# Substitutions in a nanobody against a Mesorhizobium DUF6984 protein

A tryptophan, with its broad indole ring, is the most distinctive residue of the site examined here. It lies in a strand of the target, a DUF6984 domain-containing protein from Mesorhizobium.

Target sequence, possibly one domain of the protein: MAIVLPLETEVLNELRLELLKFLSDHSGLSVPAAVSFTKMDDGDMGSFEAVAVGHSLTTKARLISDFAYTDVDGMGVLVSAFSDGHVISAVDFWRYDFGPILSFPEAKDLEAR

Starting nanobody: QVQLQESGGGLVQPGGSLRLSCAASGFSLSRTHVSWVRQAPGEGREWVSGINPGRGFTDYADSVKGRFTIARDNVKNTLYLLMDSLKSDDTAVYYCAKFGSRFLVDDDGRPLSWGQGTQVTVSS

The predicted pose of the binder on its target:
Amino acid sequence: MAIVLPLETEVLNELRLELLKFLSDHSGLSVPAAVSFTKMDDGDMGSFEAVAVGHSLTTKARLISDFAYTDVDGMGVLVSAFSDGHVISAVDFWRYDFGPILSFPEAKDLEAR
Amino acid sequence: QVQLQESGGGLVQPGGSLRLSCAASGFSLSRTHVSWVRQAPGEGREWVSGINPGRGFTDYADSVKGRFTIARDNVKNTLYLLMDSLKSDDTAVYYCAKFGSRFLVDDDGRPLSWGQGTQVTVSS
Repeated sequence: MAIVLPLETEVLNELRLELLKFLSDHSGLSVPAAVSFTKMDDGDMGSFEAVAVGHSLTTKARLISDFAYTDVDGMGVLVSAFSDGHVISAVDFWRYDFGPILSFPEAKDLEAR
Repeated sequence: QVQLQESGGGLVQPGGSLRLSCAASGFSLSRTHVSWVRQAPGEGREWVSGINPGRGFTDYADSVKGRFTIARDNVKNTLYLLMDSLKSDDTAVYYCAKFGSRFLVDDDGRPLSWGQGTQVTVSS
């Protein structure tokens, strides 16, 4: 059961870290010891960049996995991990109607695609 | 420039079929999230179907599942909606829409773009 938004930035970043850990583990990748999260300007669909502290974001990340969850209003959301070959550097959310997500997923809410 | 041009709409009897096309230019369909969205008279816009970049996962609104098929032709850079078993409730203007993906190198980075729409009318 996904966690209803809005949330304080600190709480949301904790959830982003847990999601990043889940996606990284699924792909056999490690999570950097210290990670900074940046919200993307995607109409509040939830997408974010994950940058290891002291590193720069790369634009050459590639899609490595897809997961889906159902938002609280029944709308499907695809959650996609992008990797630079070492770590997941971005997590893309695509709510199928392009509207803002109403809830943020936990690992138990995700189904592999 | 990003452009989306829908076509293939028309008047059809219940139970009939249509194929909608969306010719895209200025970006690659294989590298963006694209969807079909429809709007009936006096209604808000309703998401119909979408296809993700890369592997091309597809999904459908419950109201059209099993009757409609989304397809992407990467050579022609054209998105299709194959519509079967049409019902009067399917009457609407159908739009294709894209969302820019900043993770792919040839994405234009633009927010959501829509075409002009194509009218589908299902009447007995």

All structures and effects on binding were computational predictions, and none was measured. Residues are numbered sequentially along each chain, not by an antibody scheme. Each variant was compared with the parent sequence, the best design up to that point.

1. Glycine in place of Ser35 in the binder's CDR1 loop, together with serine in place of Gly50 in CDR2, made binding less likely, by the model. Neither this variant nor the parent sequence could be placed reliably on the target, so contacts offered no explanation.

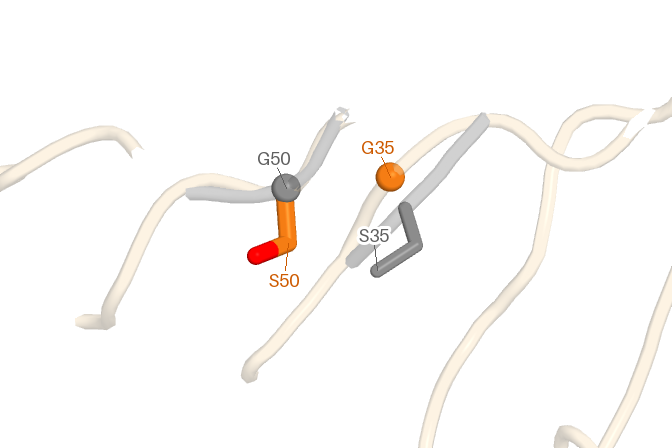
Gly35 and Ser50, with the old binder laid onto the new pose; old side chains are gray, new ones orange and target residues blue, though none is near enough to appear here. Here and below, any dashes link polar atoms that lie close in one sampled model; the description keeps to bonds found in a majority of the models.

2. Serine in place of Gly50 was next paired with proline in place of Phe57, also in CDR2, and the model rated the variant less likely to bind. Its position was again uncertain, and the effects of the two substitutions could not be separated.

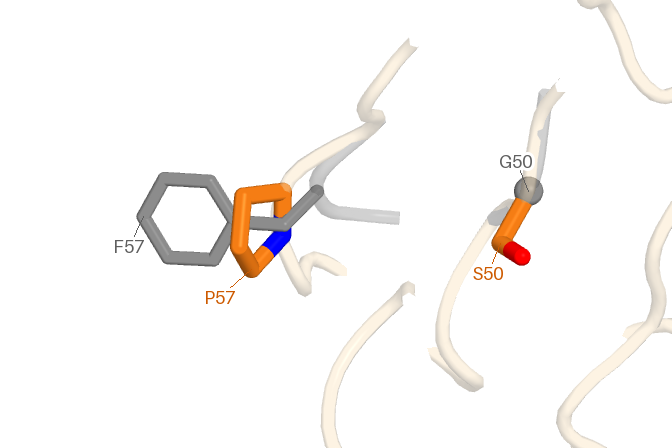
Ser50 and Pro57, with the old binder laid onto the new pose and no target residue in range.

3. With phenylalanine in place of Ser35, the nanobody was predicted to be less likely to bind. A large ring replaced a small hydroxyl side chain, but there was no dependable complex in which to interpret the change. The starting design remained the parent sequence.

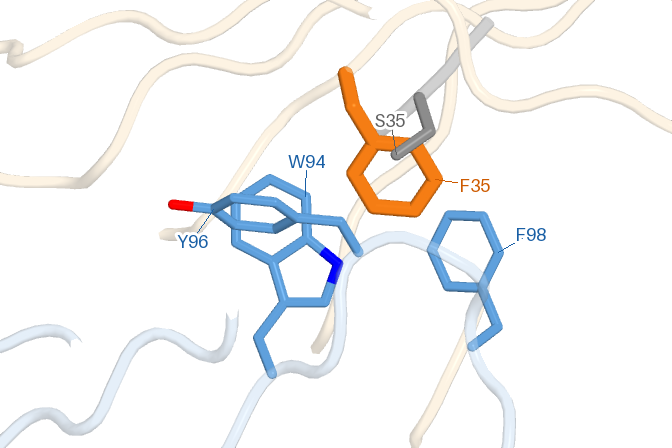
Phenylalanine in place of Ser35, with target Trp94, Tyr96 and Phe98.

4. Tyrosine in place of His33 in CDR1 made the nanobody far more likely to bind, by the model. The binder now took up a defined position, with Tyr33 hydrogen bonding to target Asp92 and resting against target Trp94. Tyrosine reaches farther than histidine, which probably let it engage both strand residues at once. The substitution was kept.

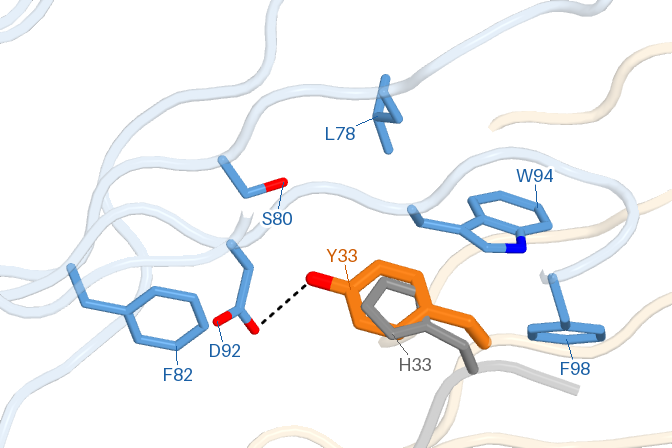
Tyrosine in place of His33, with target Leu78, Phe82, Asp92, Trp94 and Phe98.

5. Leucine in place of the binder's Lys98, at the base of CDR3, left binding far less likely in the prediction. The lysine had only grazed target Phe98, yet the variant could no longer be placed with confidence. So small a contact did not explain the loss; the lysine may have supported the loop's shape.

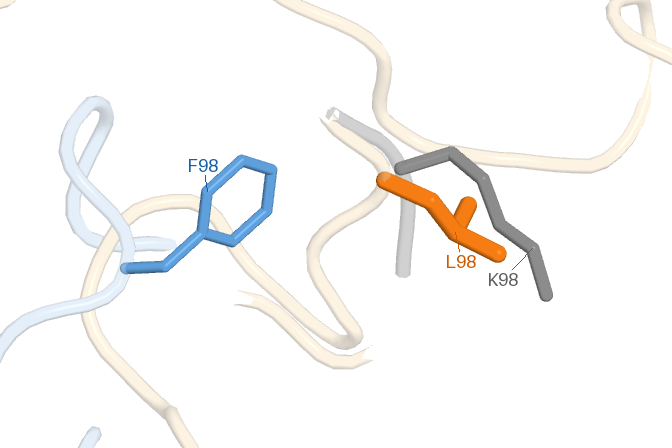
Leucine in place of binder Lys98, laid onto the parent's pose beside target Phe98.

6. A variant with leucine in place of Val34 in CDR1 was computed to be far less likely to bind. Both side chains made only marginal contact with target Trp94, so the interface gave no clear reason. The larger leucine might have displaced the neighbouring Tyr33.

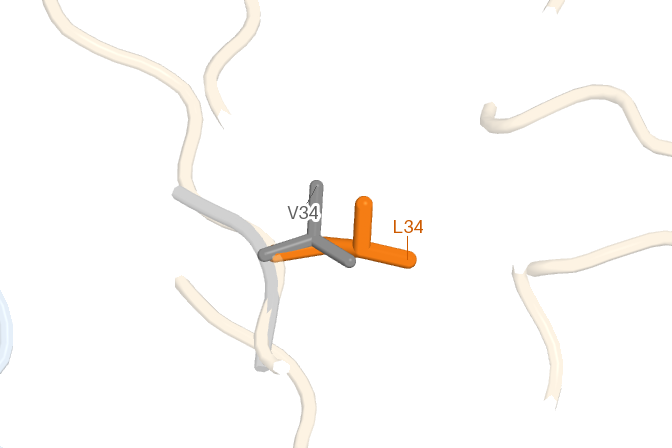
Leucine in place of Val34, with no target residue close enough to be drawn.

7. When tyrosine stood in place of Arg55 in CDR2, the model judged binding far less likely. Arginine had formed a salt bridge with target Asp66 and a hydrogen bond to the backbone of target Arg113. Tyrosine merely brushed target Leu63 and Asp66. Binder Phe57 gained contact with target Tyr96, but this apparently could not make up for the lost polar interactions.

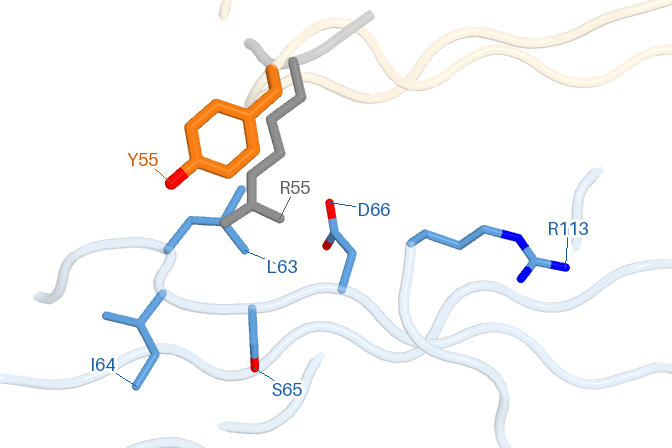
Tyrosine in place of Arg55, with target Leu63, Ile64, Ser65, Asp66 and Arg113.

8. Isoleucine in place of Phe57 gave a variant more likely to bind, by the model. The ring had lain against target Leu78 and Arg113, whereas isoleucine met Asp66 and Arg113. Binder Asn52 lost its hydrogen bond to Asp66, but Arg113 gained a backbone hydrogen bond with binder Thr58 and a salt bridge with binder Asp59. The smaller side chain may have let CDR2 settle against this terminal arginine. Ile57 joined Tyr33 in the parent sequence.

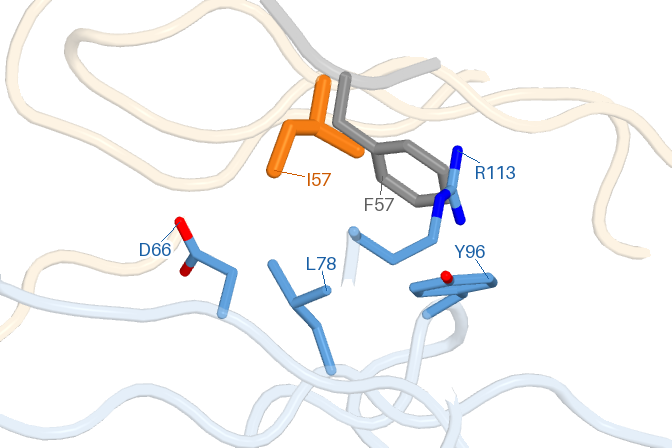
Isoleucine in place of Phe57, with target Asp66, Leu78, Tyr96 and Arg113.

9. Serine in place of Asn52 in CDR2 and glycine in place of Pro111 in CDR3 together raised the predicted likelihood of binding. Ser52 kept the asparagine's contact with target Trp94 but not with Leu78, which binder Ile57 now reached. Binder Tyr33 and Phe103 gained packing against target Asp92, while leaving target Phe98 and Ala61, respectively. Position 111 had no consistent target contact in either form. A closer fit at CDR2 or a freer CDR3 could have been responsible, as neither substitution was tested alone. Both were carried forward.

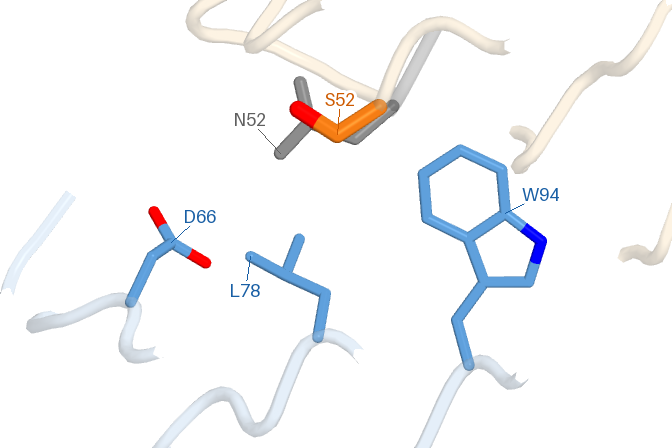
Serine in place of Asn52, with target Asp66, Leu78 and Trp94.

10. Glycine in place of Ser35, combined with phenylalanine in place of Arg102 in CDR3, made binding far less likely, by the model. Ser35 had hydrogen bonded to the backbone of target Tyr96 and lain against target Phe98; glycine lost the bond and scarcely reached the ring. Phe102 preserved the arginine's contact with target Met40. Elsewhere, binder Ile57 parted from target Leu78, and binder Asp59 lost its hydrogen bond to Tyr96. The missing serine hydroxyl was a plausible cause, but either substitution could have contributed.

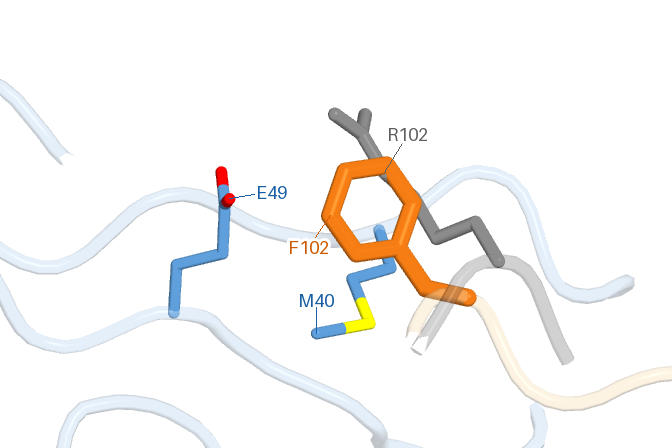
Phenylalanine in place of Arg102, with target Met40 and Glu49.

11. The variant carrying arginine in place of Tyr33 and aspartate in place of Thr58 was modelled as far less likely to bind. On the target, Arg33 formed a salt bridge with Asp92, bonded to the backbone of Phe93 and still touched Trp94, while Asp58 in CDR2 kept the backbone bond to Arg113. However, binder Asp59 lost its hydrogen bond to target Tyr96, and binder Arg102 left target Met40. Whichever substitution was responsible, the new charge pair seemed insufficient to offset a poorer overall fit.

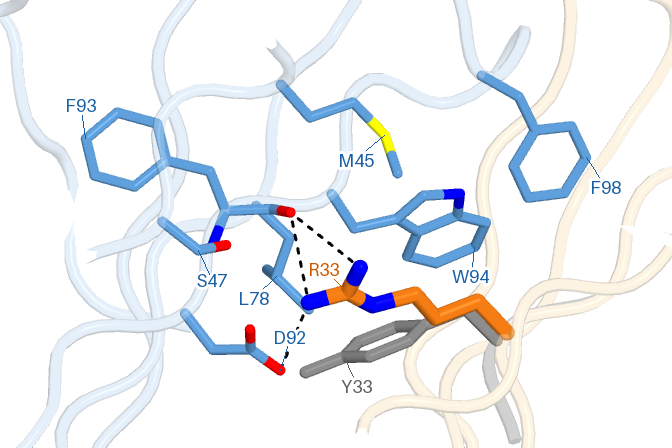
Arginine in place of Tyr33, with target residues including Asp92, Phe93 and Trp94.

12. Methionine in place of Tyr33, on its own, made the nanobody far less likely to bind in the model. It lay against target Trp94, Tyr96 and Phe98 but offered no hydrogen bond to Asp92. Binder Pro53 and Leu104 gained contact with Trp94 as Ser52 lost it, and binder Thr58 and Asp59 lost their hydrogen bonds to target Arg113 and Tyr96. Added hydrophobic contact appeared to be a poor exchange for tyrosine's rigid ring and hydroxyl.

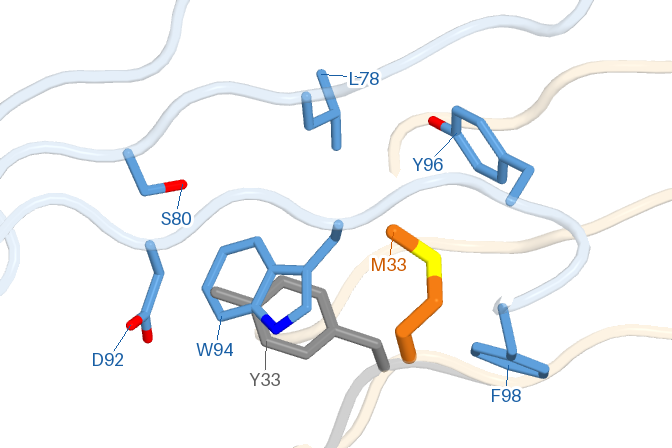
Methionine in place of Tyr33, with target residues including Asp92, Trp94, Tyr96 and Phe98.

13. With serine in place of Ala97 at the start of CDR3, predicted binding became far less likely. Alanine had sat against target Phe98, and the variant had no reliable placement. A hydroxyl may have been poorly tolerated in this nonpolar contact, or may have disturbed the base of the loop.

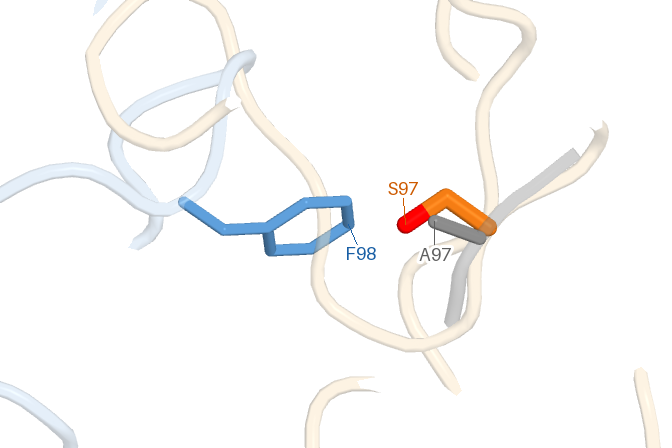
Serine in place of Ala97, laid onto the parent's pose beside target Phe98.

14. Two CDR3 substitutions, glycine in place of Phe103 and isoleucine in place of Leu112, left the variant less likely to bind, by the model. Phe103 had spread across target Met40, Glu49, Phe82, Ala90 and Asp92, whereas glycine held no lasting contact. Ile112 met target Phe98 as leucine had. Removal of the ring plausibly mattered, although the pairing prevented a firm assignment.

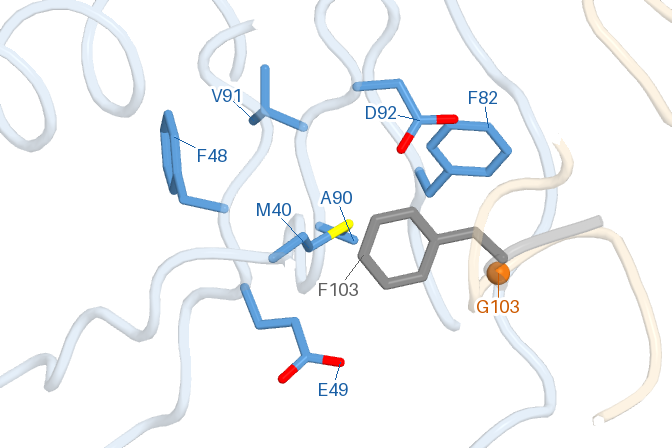
Glycine in place of Phe103, with target residues including Met40, Glu49, Phe82, Ala90 and Asp92.

15. Lysine in place of Asp59 in CDR2 lowered the computed likelihood of binding. Aspartate had made a hydrogen bond to target Tyr96 and a salt bridge with target Arg113. Lysine still leaned on Tyr96 but lost both bonds and brought a positive charge close to the arginine. Repulsion might also explain why binder Thr58 lost its backbone bond there. Farther away, binder Phe103 lost contact with target Asp92.

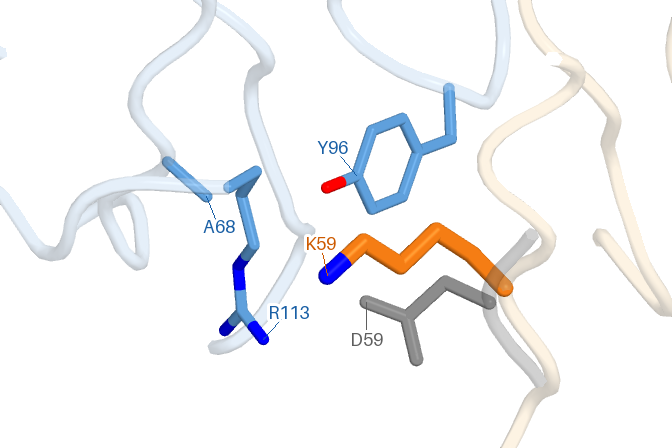
Lysine in place of Asp59, with target Ala68, Tyr96 and Arg113.

16. Tyrosine in place of Phe99 in CDR3 left the nanobody about as likely to bind as before, by the model. Either ring lay against target Asp42, Met45 and Phe98, suggesting that the hydroxyl was tolerated but added little. The parent sequence was retained.

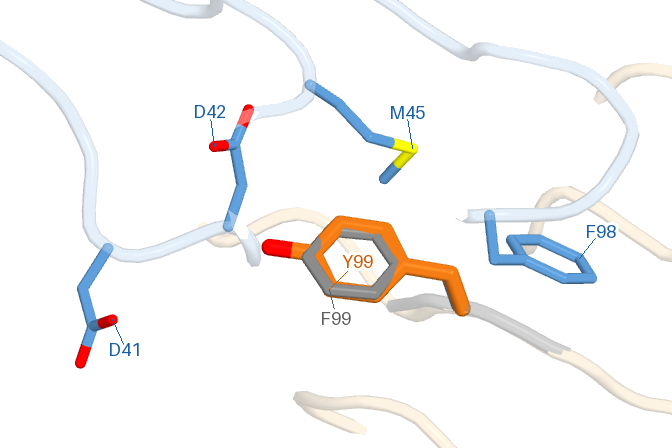
Tyrosine in place of Phe99, with target Asp41, Asp42, Met45 and Phe98.

The best design was variant 9, which differed from the start by Tyr33, Ser52, Ile57 and Gly111. By the model, it was far more likely to bind than the starting nanobody, and its interface was predicted with confidence.

Final nanobody: QVQLQESGGGLVQPGGSLRLSCAASGFSLSRTYVSWVRQAPGEGREWVSGISPGRGITDYADSVKGRFTIARDNVKNTLYLLMDSLKSDDTAVYYCAKFGSRFLVDDDGRGLSWGQGTQVTVSS

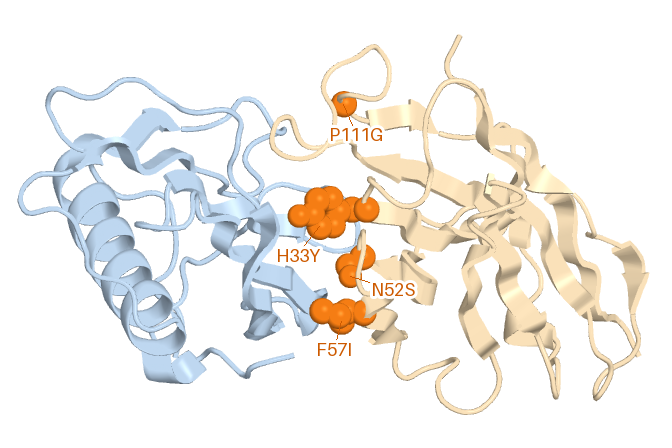
The whole final complex, with the target pale blue, the binder pale orange and side chains that differ from the start as orange spheres.

For this target, the predictions favored a tyrosine at binder position 33, presenting a ring to target Trp94 and a hydroxyl to Asp92. In CDR2 they favored complementary charges, Arg55 for target Asp66 and Asp59 for target Arg113, with isoleucine preferred to phenylalanine at 57. Ser52 and Gly111 were supported only as a pair.

At the target loop bearing Tyr96 and Phe98, the preferred binder offered a small hydrogen-bonding Ser35, a small nonpolar Ala97 and either phenylalanine or tyrosine at 99, with further packing from Leu112 and framework Trp47. The large ring of binder Phe103 covered the patch around target Phe82 and Ala90. The predictions argued against a positive charge at binder position 59, against giving up the polar bonds at 33 or 55, and against leucine in place of binder Val34 or Lys98, even though those two residues hardly met the target.